Engineer: Which surface of the target does the binder cover?

Analyst: A mostly helical, glutamate-rich patch and its neighbouring loops, on a thioredoxin domain-containing protein from the Bacillus cereus group. Every structure and binding outcome here comes from computation, not measurement.

Engineer: The binder is a nanobody, and numbering runs sequentially along each chain.

Target: MKVMKFYQTPCTPCNMLVDTMSRLGVTADEEYNVKEEKGMEMAGEFGVVKTPVLILLDDTGAEVQRYQGVGQSKVTEIFTKRGLL

Starting binder: QVQLVESGGGLVQAGGSLRLSCAASGRNVTIFSVGWFRQAPGKERDIVAAIRLRRGSTYYADSVKGRFTISRDNAKNTVYLQMNSLKPEDTAVYYCNAVYSYPGSRDLSQSWGQGTQVTVSS

Backbone model:
């Protein structure tokens, strides 16, 4: 499984997600700045129009779960499924 | 700007099937993905399924996996939602959504269709 993180700069909620992930001791497998060309294209493919977003993929690349937000409960759930918590 | 027109909604008995269509039109845009969302009375609009137009990969909400199929017609700018084994809890207004950009833009845009009612009677 992999976790993708979509973010941008500046973005107060994105900084809050970084803080939450730091407290949990986890990192995303892939990070995409949606203000960069490749990040924008990836966000468009996954329908990400607001940031931050976490997307959990299975080993085939199929989307299992996503979360738009900064809440510790859902962040913990995603990274537990990823096997980092 | 991208314009989306949904069709195919209606009234159907539980266990039945419907096929929704989302016809997209727009000039000088790249459409990255199309999704189907639904909103039941008193609830928030939730994603149902999505298709990534360049990759062809799909997403389904857990509540519809195995029953709904999203697809596209490569010869037309049309995305379909085949809904099988319909349940009363599938009753909602179904909306099509497209995420796209203009050439040279670093910003994404999105468009919504008008919605089409699906009612599943028990």
């Amino acid at each position: 499984m992999k976790v993708m993180k979509f973010y941008q700069t500046p973005c107060t909620p994105c900084n809050m997600l970084v803080d939450t992930m730091s407290r949990l001791g986890v990192t995303a497998d892939e990070e995409y700045n949606v203000k960069e060309e490749k990040g924008m294209e990836m966000a468009g493919e996954f329908g990400v129009v607001k940031t931050p977003v976490l997307i959990l993929l299975d080993d085939t690349g199929a989307e299992v779960q996503r979360y738009q937000g900064v809440g510790q409960s859902k962040v913990t759930e995603i990274f537990t499924k990823r096997g980092l918590l | 700007q991208v314009q989306l027109v949904e069709s195919g909604g209606g009234l159907v008995q539980a266990g039945g099937s419907l096929r929704l269509s989302c016809a997209a039109s727009g000039r000088n845009v790249t459409i990255f993905s199309v999704g189907w969302f639904r909103q039941a009375p008193g609830k928030e609009r939730d994603i149902v399924a999505a298709i990534r137009l360049r990759r062809g990969s799909t997403y389904y909400a857990d509540s519809v996996k195995g029953r709904f199929t999203i697809s596209r017609d490569n010869a037309k700018n049309t995305v379909y939602l085949q809904m099988n084994s319909l349940k009363p809890e599938d009753t909602a207004v179904y909306y099509c959504n497209a995420v796209y950009s203009y050439p040279g833009s670093r910003d994404l845009s999105q468009s919504w269709g008008q919605g089409t009612q699906v009612t599943v009677s028990s």

The first mutant changes binder Phe32 to Tyr and Arg52 to Tyr. Phe32, in CDR1, rests against target Glu41, Gly44 and Glu45. Arg52, in CDR2, meets Glu45 and Phe46 and forms a salt bridge with Glu63. Keep, cut or indifferent?

Analyst: Cut; predicted binding is far worse than the start. No reliable pose emerges, and the two substitutions cannot be judged separately.

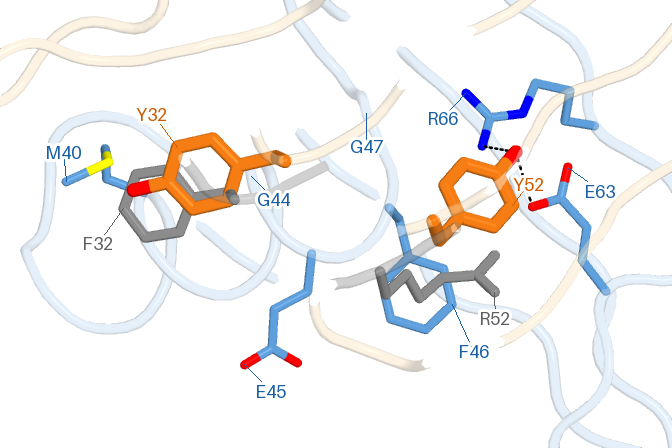
Binder Phe32 to Tyr and Arg52 to Tyr near target Gly44, Glu45 and Glu63, with old side chains gray, new ones orange and target residues blue. Each close-up shows one of several predicted models, with close polar atoms joined by dashes; the description keeps to bonds found in a majority of the models.

Engineer: Binder Leu108, in CDR3, lies against target Met40, Ala43 and Gly44. Is Leu108 to His tighter or looser?

Analyst: Much looser in the prediction, with no dependable placement. A polar ring probably suits this nonpolar spot poorly.

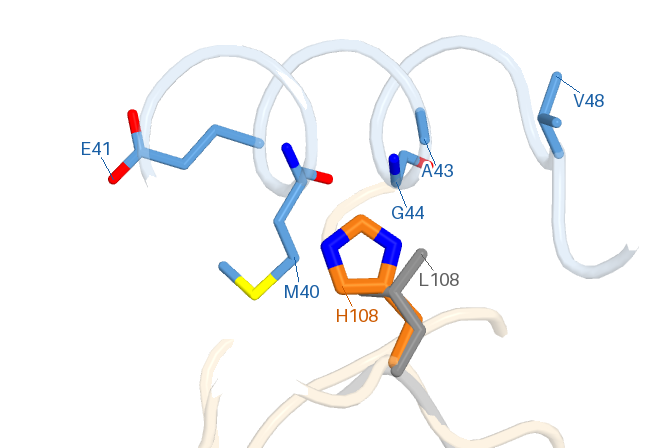
Binder Leu108 to His, overlaid on the earlier pose, near target Met40, Ala43 and Gly44.

Engineer: Do binder Ser33 to Thr and Arg106 to Glu cost us anything? Ser33, in CDR1, hydrogen-bonds to the target's Gly44 backbone and touches Glu45. Arg106, in CDR3, bonds to the Lys35 backbone and touches Glu37.

Analyst: Yes, a great deal of predicted binding, and the pose is uncertain. The new glutamate might repel target Glu37, though threonine could also be responsible.

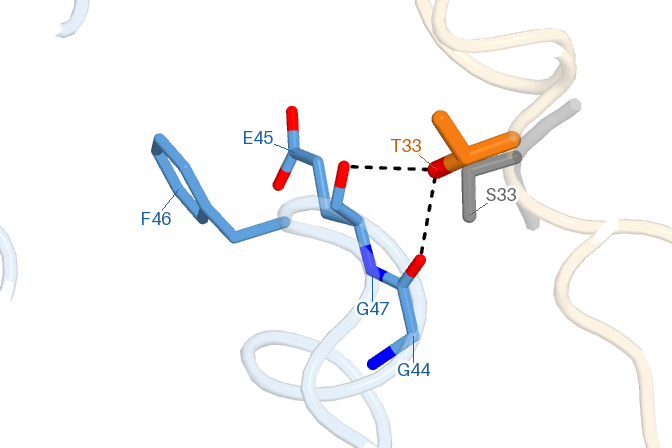
Binder Ser33 to Thr near target Gly44 and Glu45.

Engineer: Could binder Leu108 to Val boost binding at target Met40, Ala43 and Gly44?

Analyst: No, it is expected to reduce binding sharply. No convincing complex forms. Valine is nonpolar but shorter, so reach and shape probably matter too.

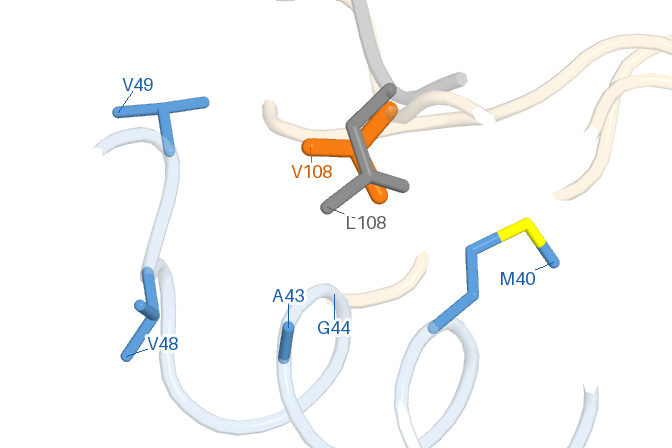
Binder Leu108 to Val near target Met40, Ala43 and Gly44.

Engineer: What is expected from binder Arg52 to Thr with Tyr59 to Phe? Both old residues sit in CDR2 and contact target Glu63.

Analyst: Probably much weaker binding. The mutant gives up a charge and a hydroxyl, but without a trustworthy pose I cannot say whether either loss is the cause.

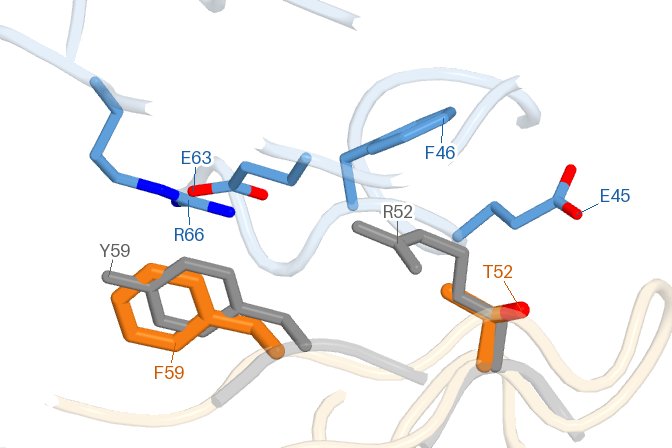
Binder Arg52 to Thr and Tyr59 to Phe near target Glu45, Phe46 and Glu63.

Engineer: In CDR3, binder Ser105 grazes target Met40, and Asp107 pairs with Lys35. How does Ser105 to His with Asp107 to Glu stack up?

Analyst: Roughly level in predicted binding, so the start stays. Both new residues only brush Met40. The salt bridge disappears, suggesting it contributes little.

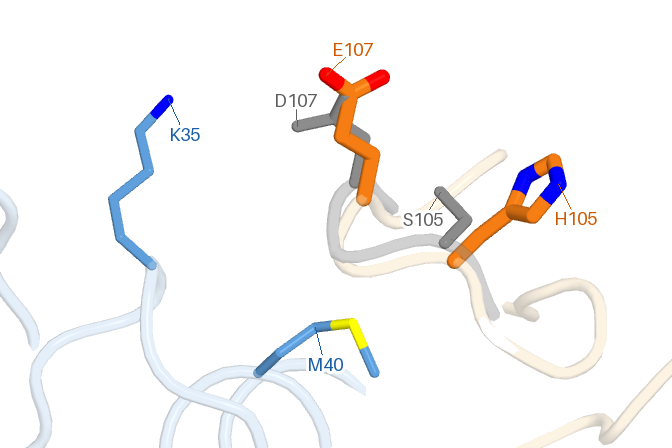
Binder Ser105 to His and Asp107 to Glu near target Lys35 and Met40.

Engineer: Give me a call on binder Ser33 to Gly with Arg106 to Phe. The old side chains bond to the backbone of target Gly44 and Lys35, respectively.

Analyst: Cut; computed binding falls steeply and the placement is unreliable. Neither new residue can make a side-chain hydrogen bond, but their effects are entangled.

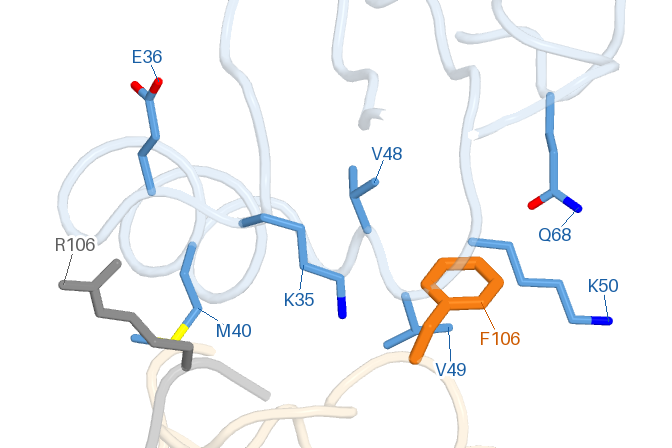
Binder Arg106 to Phe, overlaid on the earlier pose, near target Lys35, Glu36 and Met40.

Engineer: Is binder Arg52 to His with Leu108 to Ile tighter or looser? The old residues meet target Glu45, Phe46 and Glu63, and the Met40 patch, respectively.

Analyst: Predicted far looser, with no settled pose. Isoleucine branches close to the backbone, like valine, and may fit badly, though histidine could contribute.

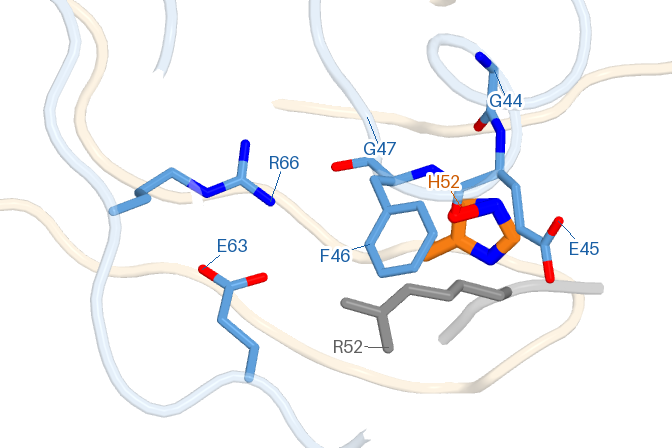
Binder Arg52 to His near target Glu45, Phe46 and Glu63.

Engineer: Does binder Ser33 to Arg cost anything, given serine's bond to the target's Gly44 backbone?

Analyst: No, it gains predicted binding and becomes the running best. Arg33 lies along target Glu45 and Gly47, despite the like charge of Arg66 nearby. Binder Arg52, Arg54 and Arg55 gain hydrogen bonds with Glu45, all involving backbone atoms. The longer side chain may help seat CDR2.

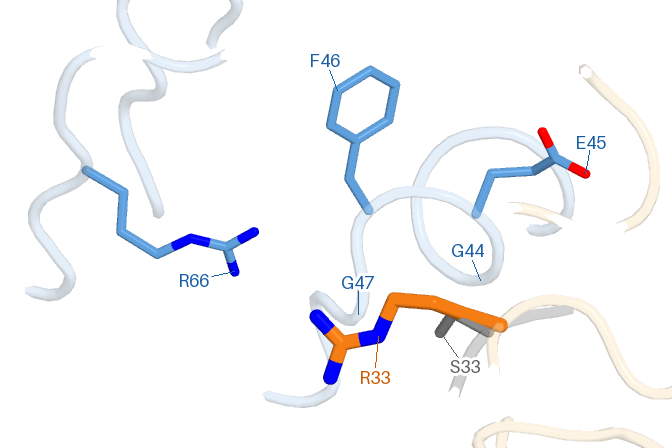
Binder Ser33 to Arg near target Glu45, Gly47 and Arg66.

Engineer: Could binder Tyr59 to Arg with Leu108 to Met boost that design? Tyr59 touches target Glu63, and Leu108 covers the Met40 patch.

Analyst: No, modelled binding drops heavily. Met108 keeps leucine's contacts and adds target Val49. Arg59 forms a salt bridge with Glu63 but sits near Arg66, while binder Arg52 loses its own bridge and Arg54 its backbone bond to Glu45. The new contacts may come at the expense of CDR2's fit.

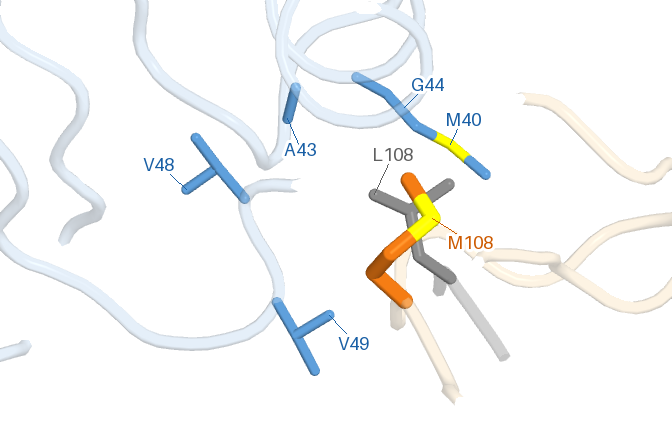
Binder Leu108 to Met near target Met40, Ala43, Gly44 and Val49.

Engineer: What is expected from binder Arg33 to Val, where arginine lies along target Glu45 and Gly47?

Analyst: Probably greatly diminished binding. Valine scarcely reaches the target, binder Arg54 and Arg55 lose their backbone bonds to Glu45, and Arg52 loses its salt bridge. A short, branched side chain seems unable to support that arrangement.

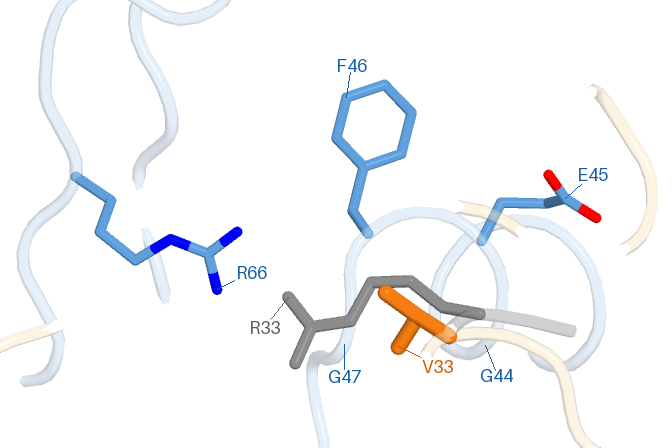
Binder Arg33 to Val near target Gly44, Glu45 and Gly47.

Engineer: Binder Arg52 now bonds to the target's Glu45 backbone, touches Phe46 and pairs with Glu63. How does Arg52 to Phe compare with the running best?

Analyst: Far behind in the prediction, without a credible pose. A rigid ring may fit poorly here, and it replaces none of the polar contacts.

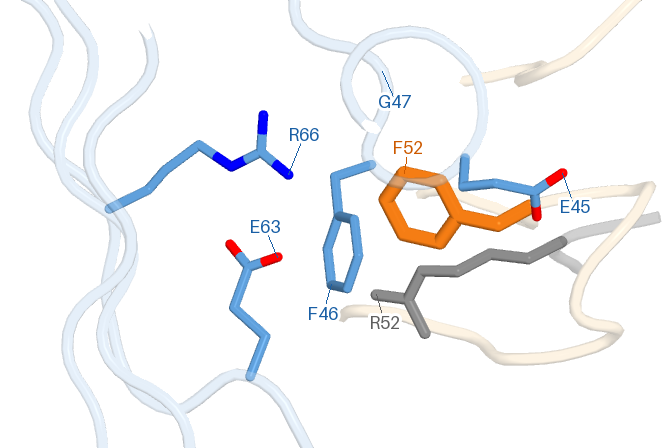
Binder Arg52 to Phe near target Glu45, Phe46 and Glu63.

Engineer: Your call on binder Phe32 to Tyr with Arg106 to Leu? Phe32 now touches target Met40, Glu41, Gly44 and Glu45, and Arg106 bonds to the Lys35 backbone.

Analyst: Keep; predicted binding improves, and both join the running best. Tyr32 retains Met40, Glu41 and Gly44, while Leu106 trades the hydrogen bond for contact with Glu37. Neither earns the credit alone. The first mutant also carried Tyr32, so its partner substitution or background probably explains that loss.

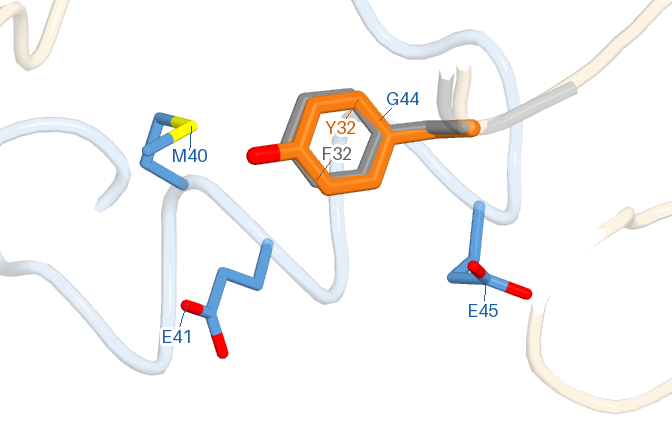
Binder Phe32 to Tyr near target Met40, Glu41 and Gly44.

Engineer: Tighter or looser with binder Tyr32 to His and Ser101 to Val? Tyr32 covers target Met40, Glu41 and Gly44, while Ser101, in CDR3, skims Met40.

Analyst: Computed to be much looser. Val101 gains contact with Met40, but His32 keeps only Gly44, and CDR2 loses bonds to Glu45 and Glu63. The smaller ring may cover too little, though valine could also disturb the fit.

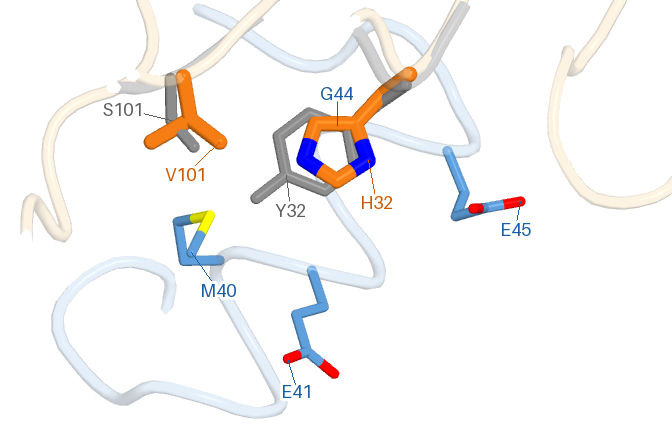
Binder Tyr32 to His and Ser101 to Val near target Met40, Glu41 and Gly44.

Engineer: Do binder Arg33 to His and Arg52 to Gly cost anything? Arg33 touches target Glu45 and Gly47, and Arg52 contacts Glu45, Phe46 and Glu63. Both sit near Arg66.

Analyst: No, predicted binding rises, and both are carried forward. His33 adds Phe46 to its contacts. Gly52 hardly touches the target, but the backbones of binder Leu53, Gly56 and Ser57 now bond to Glu45. Glycine may let the loop close around that glutamate, and two charges leave Arg66's vicinity, but the substitutions' shares are unknown.

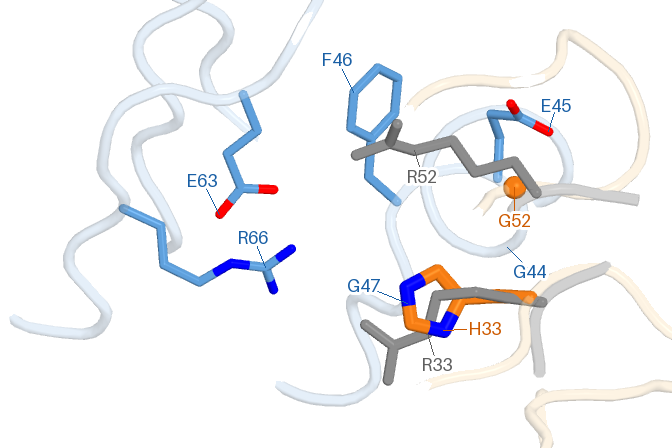
Binder Arg33 to His and Arg52 to Gly near target Glu45, Phe46 and Arg66.

Engineer: Could binder Tyr32 to Gln boost binding where the ring covers target Met40, Glu41 and Gly44?

Analyst: No, expected binding collapses, and the pose becomes doubtful. Glycine leaves a flat patch on the target helix, which a broad ring probably covers better than a flexible amide.

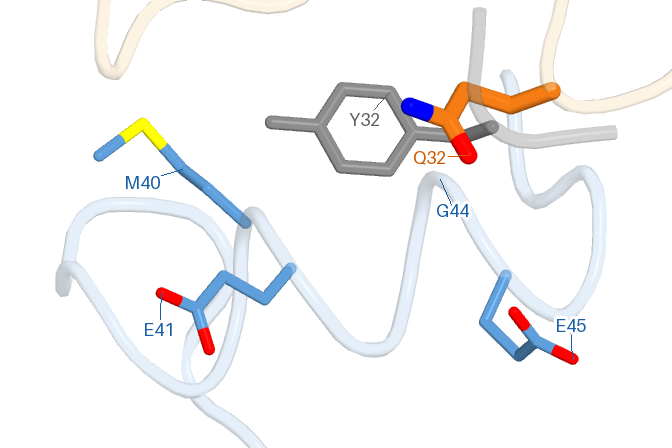
Binder Tyr32 to Gln near target Met40, Glu41 and Gly44.

Engineer: Which design is best overall?

Analyst: The one carrying Tyr32, His33, Gly52 and Leu106. It is predicted to bind far better than the start, with a confidently modelled interface.

Its sequence: QVQLVESGGGLVQAGGSLRLSCAASGRNVTIYHVGWFRQAPGKERDIVAAIGLRRGSTYYADSVKGRFTISRDNAKNTVYLQMNSLKPEDTAVYYCNAVYSYPGSLDLSQSWGQGTQVTVSS

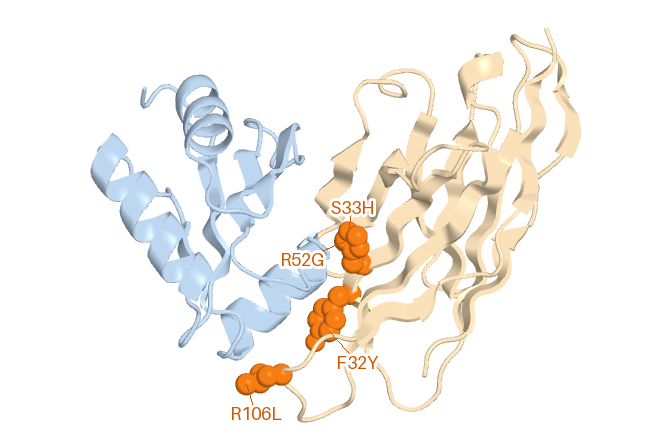
The final complex, with the target pale blue, the binder pale orange and side chains that differ from the start as orange spheres.

Engineer: What does this target want from a binder?

Analyst: The predictions favor cradling target Glu45 with the backbone of binder residues 53 to 57, in a design with glycine at 52 and histidine at 33 against Phe46 and Gly47. They favor a broad aromatic ring at 32 and leucine at 108, both over Met40 and Gly44. Leucine is accommodated at 106 beside Glu37, while Tyr59 meets Glu63, and Val99 and Gln110 meet Val49.

They disfavor glutamine at 32, valine at 33, rings at 52 and replacing Leu108. Salt bridges alone are a poor guide: a snug fit on the helix and backbone hydrogen bonds to Glu45 appear to matter more.